Changing a nanobody against a bacterial DUF2188 family protein

The target is a bacterial DUF2188 family protein, or possibly one domain of it.

Target sequence: MANSNNYWTHQRPDGTWATKREGGTNASSVSPTQAEEWERNKELARESGGEAFLTNREHKIRERNTYGNDPRKTKG

Starting nanobody, numbered sequentially along the chain: QVQLVESGGGVVQPGRSLRLSCAASGSTSGIAGMGWYRQAPGKQRELVASILIVVGETNYADSVKGRFTISRDNSKNTMYLQMNSLKPEDTAVYYCYAVDKRALDYDPNPKYLYWGQGTQVTVSS

The predicted pose of the binder on its target:
Amino acid sequence: MANSNNYWTHQRPDGTWATKREGGTNASSVSPTQAEEWERNKELARESGGEAFLTNREHKIRERNTYGNDPRKTKG
Amino acid sequence: QVQLVESGGGVVQPGRSLRLSCAASGSTSGIAGMGWYRQAPGKQRELVASILIVVGETNYADSVKGRFTISRDNSKNTMYLQMNSLKPEDTAVYYCYAVDKRALDYDPNPKYLYWGQGTQVTVSS
């Protein structure tokens, strides 16, 4: 799989929330709440021009924001 | 258009190990996560372990943490559940599942969520 501009927010076992880039090894950020971390994910995905995904513990998608459909990166 | 085939279930003595396999075939390129549920007679289905493949994050139920390990072989589209130190309480039908990137949590008709047929694990002396 090629690396992508997509970012995934998921809950860690300790209850905190983390965002990682697809194919990356380091968390891009970690926050105590879903709401805080989802906002950070959307910011990262907008800058990259990719997609932001928010998952539950079963990894179903709660939220998905797509920024790569816009030829200009005006909103991510 | 994703098929999941489970294997590895059986009858074992307490303290022994089993490894379950879940082979995925079909249109698998969109699969973002996979995992295992189990259901014992008379009990509610419970999440056992899951892996968010796209970032490598794993999750385990408290009852199996430290004893079970979920893993994946990328070259074979196969997920495994290594079950060590098995207890009678682990007796259940184990189901694998796979989640496509398009599977929405709030969708009442959960397209792109796939299930295996189940495999029986029995831990008894």

Every structure and every effect on binding described here is a computer prediction, not a measurement.

The first trial swaps the binder's serine 50 to arginine and isoleucine 51 to valine, both in CDR2. Neither has contacts to describe, since the starting design has no reliable placement on the target. The pair is computed to be about neutral. The placement remains uncertain, and the starting sequence stays as the working design.

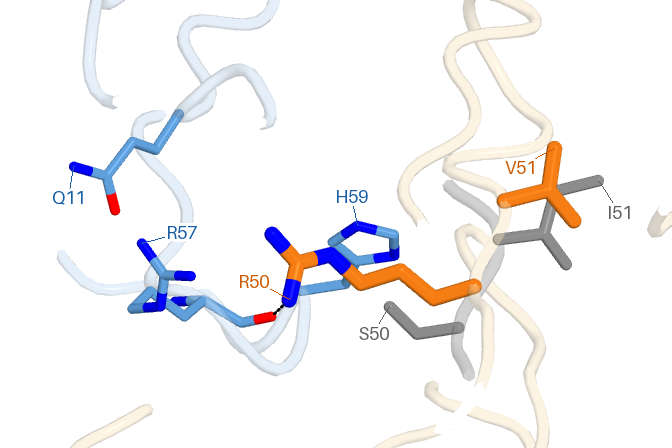
Serine 50 to arginine and isoleucine 51 to valine, with old side chains in gray, new ones in orange, and target residues Gln11, Arg57 and His59 in blue. These views use one predicted model apiece and draw its polar contacts as dashes; only those that persist from model to model count as bonds in the text.

Trial 2 changes serine 29 to tyrosine in CDR1 and tyrosine 106 to glutamate in CDR3, again with no known contacts. By the score, the result is about level. The nanobody still finds no settled position, and neither swap is kept.

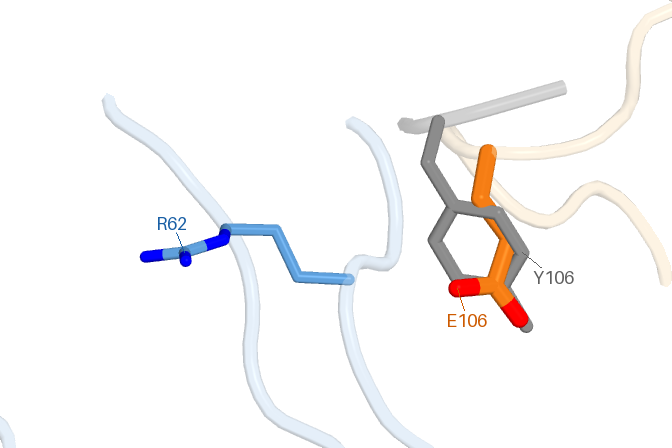
Tyrosine 106 to glutamate, shown with target Arg62.

Trial 3 swaps valine 99 to glutamine and lysine 101 to arginine, two CDR3 residues with no defined partners. This is computed to be strongly favorable, and it becomes the working design. A credible complex appears. Gln99 hydrogen-bonds to the backbone of target His59 and Ile61 and lies against Lys60 and Ile61. Arg101 rests on target Trp8 and Phe53, forms a salt bridge with Glu22, and bonds through its backbone to Arg64. Amides suit exposed backbone, and arginine can pair with an acid while lying against aromatic rings, so either swap or both may anchor the loop.

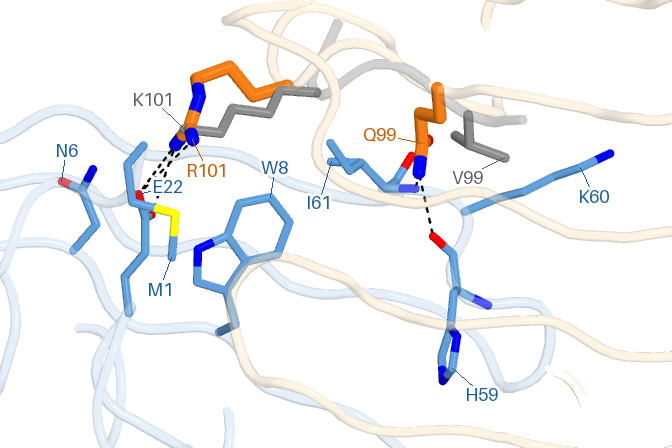
Valine 99 to glutamine and lysine 101 to arginine, with target residues including Trp8, Glu22, His59, Lys60 and Ile61.

In trial 4, valine 55 goes to isoleucine in CDR2. The valine touches target Trp8 and Lys20, with a backbone hydrogen bond to Lys20. The variant is superior by the score and is carried forward. Ile55 keeps those contacts and also reaches target His10, so its extra carbon probably fills a little unused space.

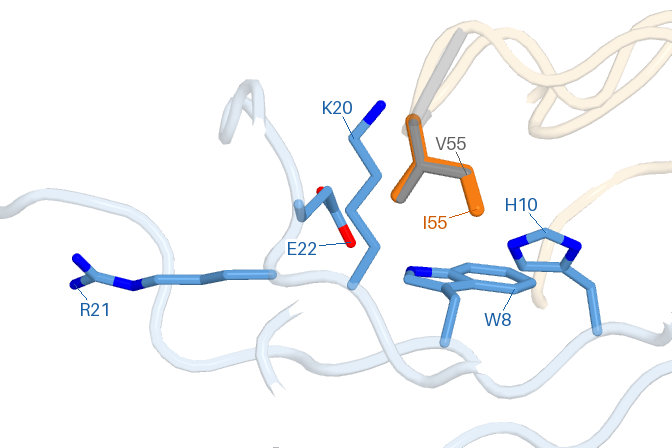
Valine 55 to isoleucine, with target Trp8, His10 and Lys20.

Trial 5 swaps glutamine 99 to leucine and aspartate 105 to arginine in CDR3. Gln99 bonds to the backbone of target His59 and Ile61, while Asp105 lies against Lys60 and Arg62 and pairs backbone to backbone with Ile61. The pair is computed to be strongly unfavorable. No dependable placement survives. Leucine's side chain cannot hydrogen-bond, and arginine brings positive charge beside two basic target residues; either could be responsible.

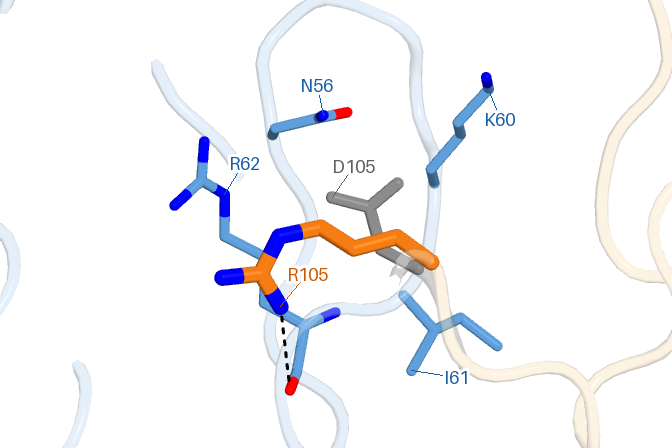
Aspartate 105 to arginine, with target Asn56, Lys60, Ile61 and Arg62.

Trial 6 combines leucine 52 to histidine in CDR2 with aspartate 105 to tyrosine. Leu52 sits on target Trp8 and His59, its backbone bonded to His59, and Asp105 lies along Lys60 to Arg62. By the score, this design is inferior. His52 adds a hydrogen bond to target Thr55 and Tyr105 keeps the aspartate's contacts, but binder Ile55 and Glu57 lose their hydrogen bond and salt bridge to target Lys20. A shift in CDR2 may outweigh the new bond.

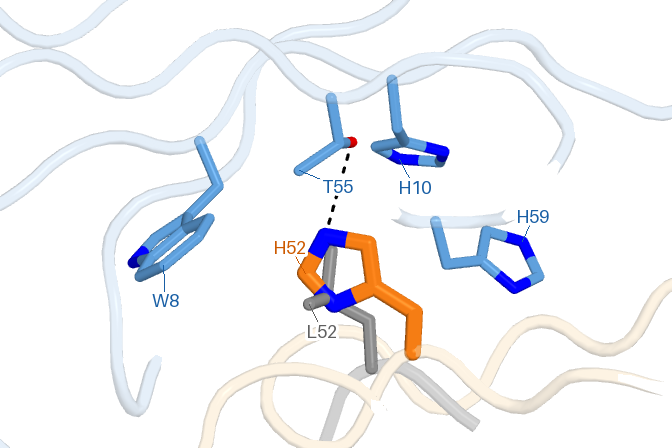
Leucine 52 to histidine, with target Trp8, His10, Thr55 and His59.

Trial 7 swaps leucine 104 to phenylalanine in CDR3, where the leucine only grazes target Ile61, Arg62 and Arg64. The swap is computed to make little difference and is not kept. The ring settles against target Glu63 and Arg64, but covering these charged residues apparently earns little.

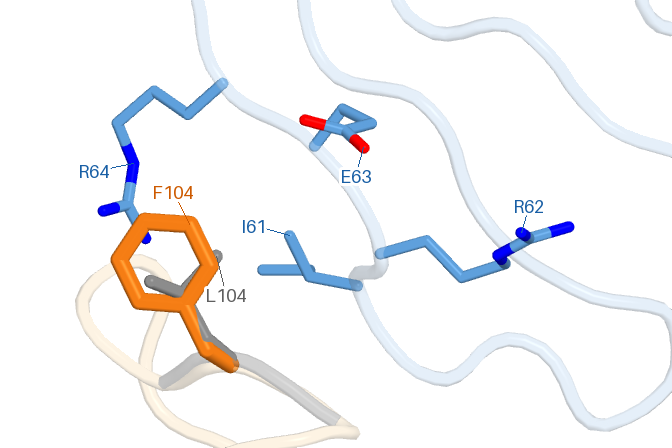
Leucine 104 to phenylalanine, with target Ile61, Arg62, Glu63 and Arg64.

Trial 8 takes aspartate 100 to proline and arginine 101 to asparagine. Asp100 just brushes target Ile61, while Arg101 engages Glu22, Phe53 and Arg64. The variant is far inferior by the score. Both new residues make only glancing contact, the salt bridge is gone, and binder Gln99 loses its bond to target His59. Asparagine is probably too short and lacks the charge, though proline may also distort the loop.

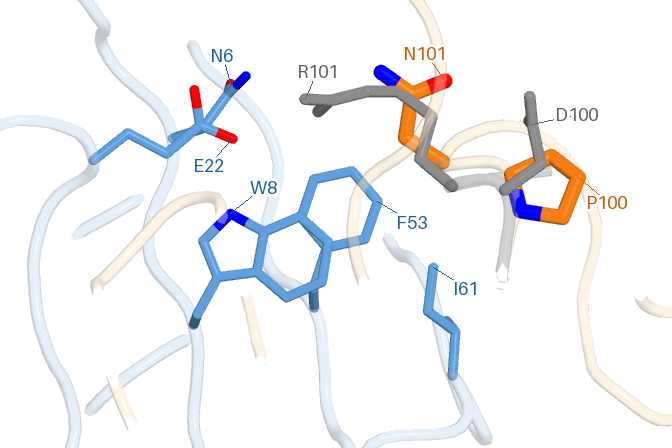
Aspartate 100 to proline and arginine 101 to asparagine, with target Trp8, Glu22, Phe53 and Ile61.

In trial 9, isoleucine 55 becomes threonine and leucine 104 becomes valine. Ile55 covers target Trp8, His10 and Lys20, whereas Leu104 has little contact. Together the swaps are computed to be unfavorable. Val104 stays peripheral, and Thr55 no longer reaches target His10, although binder Glu57 gains a hydrogen bond to it. The smaller, more polar residue at 55 is the likelier cause, given trial 4.

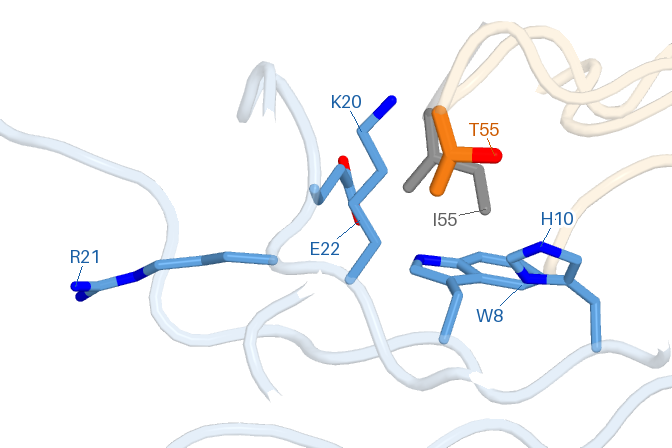
Isoleucine 55 to threonine, with target Trp8, His10 and Lys20.

Trial 10 swaps asparagine 59 to serine in CDR2. The asparagine hydrogen-bonds to the backbone of target Arg57. The score is essentially unchanged, and the asparagine stays. Serine makes the same bond, which suggests that a hydroxyl can stand in for the amide here.

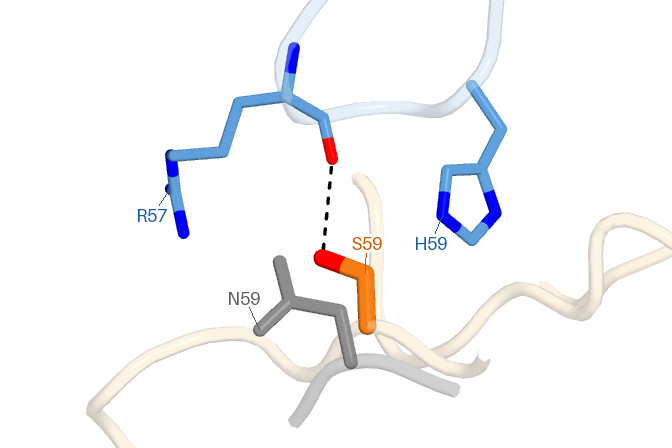
Asparagine 59 to serine, with target Arg57 and His59.

Trial 11 changes serine 50 to valine and leucine 104 to isoleucine. Ser50 touches and hydrogen-bonds to target His59, and Leu104 skims the edge of the site. The outcome is inferior by the score. Ile104 is just as marginal. Val50 still touches target His59 but cannot bond to it, and binder Leu52 loses its backbone bond to that histidine too, so the missing hydroxyl is a plausible cause.

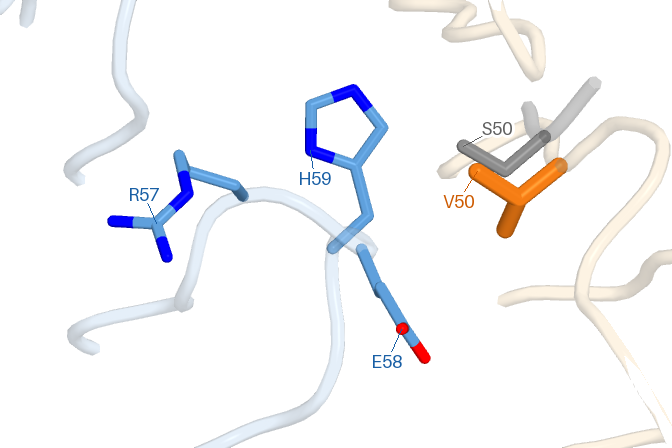
Serine 50 to valine, with target Arg57, Glu58 and His59.

Trial 12 swaps only arginine 101 to leucine. The arginine pairs with target Glu22, lies on Phe53 and bonds through its backbone to Arg64. This is computed to be unfavorable. Leucine rests on target Trp8 and Phe53, but the salt bridge disappears, as do the backbone bonds from binder 101 and 102 to Arg64. Nonpolar contact alone seems insufficient. Since the starting design had lysine here, arginine's flat charged group may matter as well as its charge.

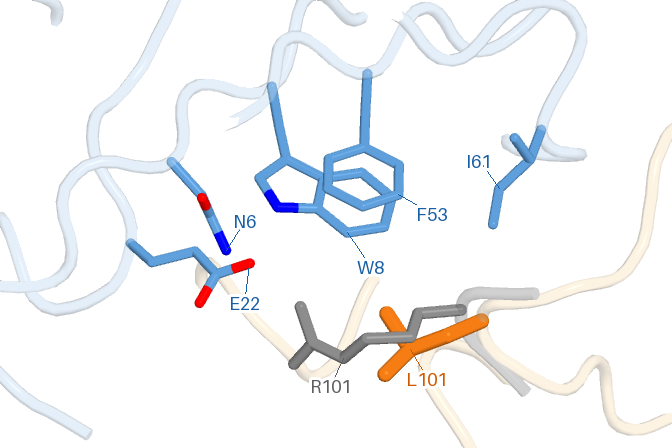
Arginine 101 to leucine, with target Trp8, Glu22 and Phe53.

Trial 13 pairs tyrosine 97 to aspartate with aspartate 105 to valine, both in CDR3. Tyr97 leans on target Lys60, and Asp105 lies against Lys60 and Arg62 with a backbone bond to Ile61. The pair is superior by the score, and both swaps enter the working design. Asp97 forms a salt bridge with target Lys60, while Val105 keeps the old contacts and adds packing on Ile61. Binder Leu104 and Tyr106 also meet target Glu63 and Arg62, respectively. The charge pair and valine's liking for an extended backbone may both help.

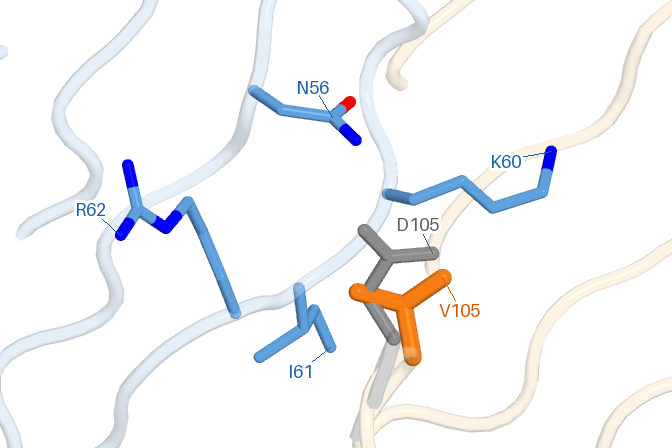
Aspartate 105 to valine, with target Lys60, Ile61 and Arg62.

Trial 14 swaps leucine 52 to glutamine. The leucine now nestles among target Trp8, Thr55 and His59. The computed effect is strongly unfavorable. Gln52 loses target Thr55, and hydrogen bonds vanish from binder Tyr37 to target Lys60, from Val54 to Gly23, and from Gln99 to His59. Together with the histidine variant, this suggests that a nonpolar residue here seats much of the interface.

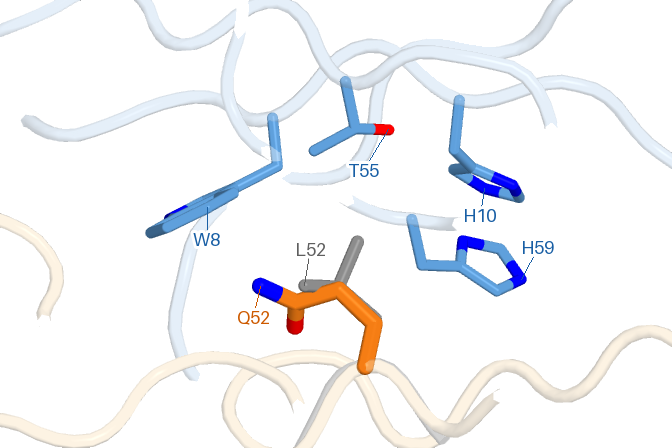
Leucine 52 to glutamine, with target Trp8, Thr55 and His59.

In trial 15, asparagine 59 goes to threonine and glutamine 99 to tryptophan. Both old side chains bond to target backbone, Asn59 at Arg57 and Gln99 at His59 and Ile61. The design comes out about even by the score and is not adopted. Thr59 trades its bond for contact with target His59. Trp99 keeps the bond to His59 and lies along His59 to Ile61, while binder Arg101 and Arg102 lose their bonds to target Arg64. Tryptophan, like glutamine but unlike valine or leucine, has a hydrogen-bond donor, which may explain why it is tolerated.

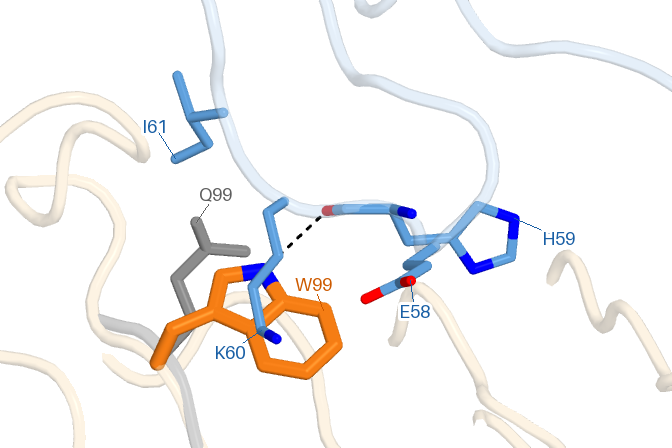
Glutamine 99 to tryptophan, with target Glu58, His59, Lys60 and Ile61.

Trial 16 swaps serine 50 to leucine and isoleucine 55 to tryptophan. Ser50 bonds to target His59, and Ile55 spans Trp8, His10 and Lys20. By the score, the variant is far inferior. Leu50 touches His59 without bonding. Trp55 bonds to target His10 and reaches Ala18 and Thr19 but leaves Trp8, while framework residue Tyr37 of the binder loses its bonds to target Glu58 and Lys60. Added bulk at either position may push the nanobody out of place.

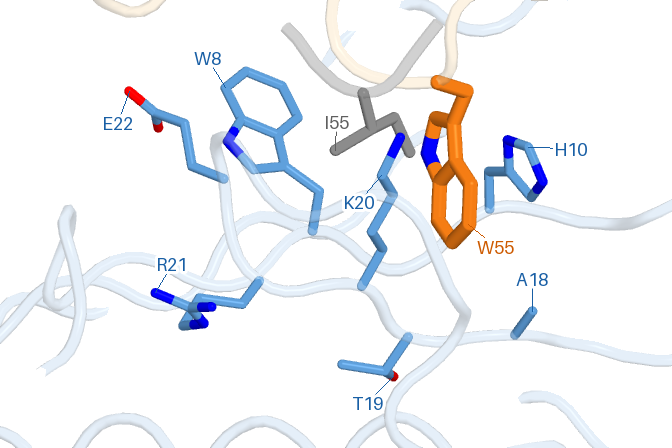
Isoleucine 55 to tryptophan, with target Trp8, His10, Ala18, Thr19 and Lys20.

Trial 17 changes alanine 32 to methionine in CDR1, where the alanine touches target Trp8. The swap is computed to be unfavorable. Methionine also reaches target Ile61, but binder Ala103 loses its backbone bond to target Arg64. The longer side chain may crowd CDR3.

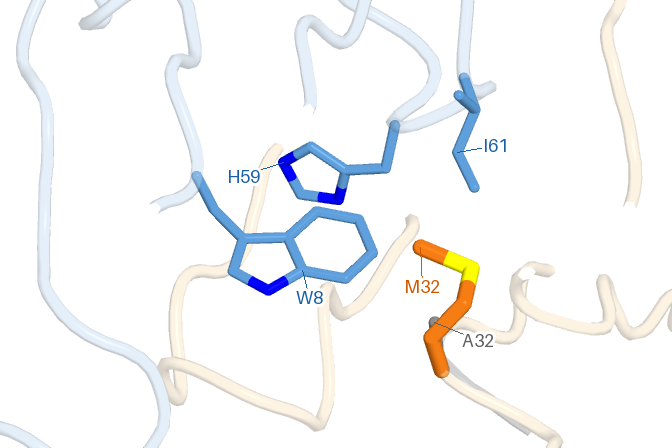
Alanine 32 to methionine, with target Trp8, His59 and Ile61.

Trial 18 swaps aspartate 97 to phenylalanine and leucine 113 to arginine in CDR3. Asp97 is salt-bridged to target Lys60, which Leu113 only brushes. This pair is inferior by the score. Phe97 merely rests on the lysine, and Arg113 finds no lasting partner. Binder Tyr37 loses its bond to target Lys60, and Gln99 its bond to Ile61. Removing a negative charge and adding a positive one near the lysine could each contribute.

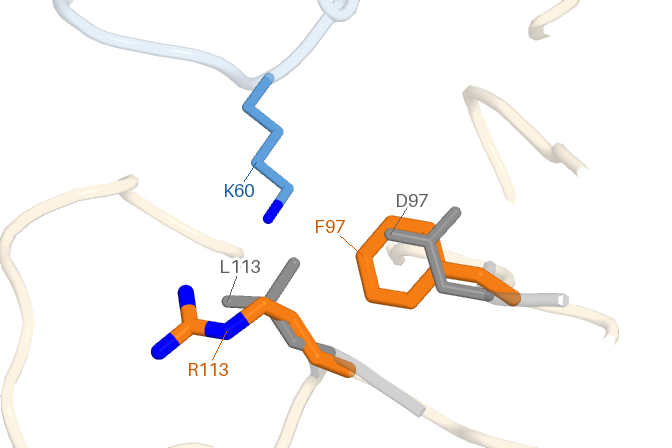
Aspartate 97 to phenylalanine and leucine 113 to arginine, with target Lys60.

The best design overall comes from trial 13 and carries Ile55, Asp97, Gln99, Arg101 and Val105. It is far superior to the start by the score, and its interface is predicted with confidence.

Final sequence: QVQLVESGGGVVQPGRSLRLSCAASGSTSGIAGMGWYRQAPGKQRELVASILIVIGETNYADSVKGRFTISRDNSKNTMYLQMNSLKPEDTAVYYCDAQDRRALVYDPNPKYLYWGQGTQVTVSS

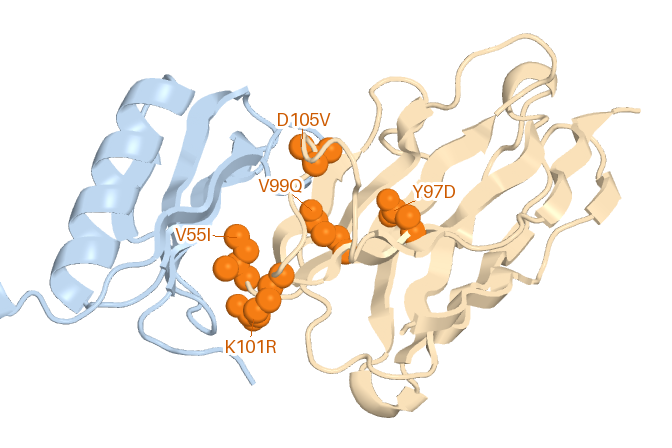
The final complex, with the target in pale blue, the binder in pale orange, and side chains that differ from the start as orange spheres.

The predictions favor a binder that covers target Trp8 with closely fitting nonpolar side chains: small alanine at binder position 32, leucine at 52, and isoleucine at 55, which also reaches target His10 and Lys20. Arginine is preferred at 101, where it joins the aromatic surface of target Trp8 and Phe53 to the charge of Glu22.

Along the target's stretch from Arg57 to Arg64, the predictions favor hydrogen bonds and matched charge. That means serine at binder 50 for target His59, a donor such as glutamine at 99 for the exposed backbone, and aspartate at 97 for Lys60, adopted together with valine at 105 against Ile61. Binder positions 59 and 104 tolerate some variation. The things to avoid appear to be polar residues at 52 and 55, extra bulk at 32, 50 and 55, loss of the arginine at 101, and new positive charge near target Lys60 and Arg62, although several of these cautions rest on paired swaps.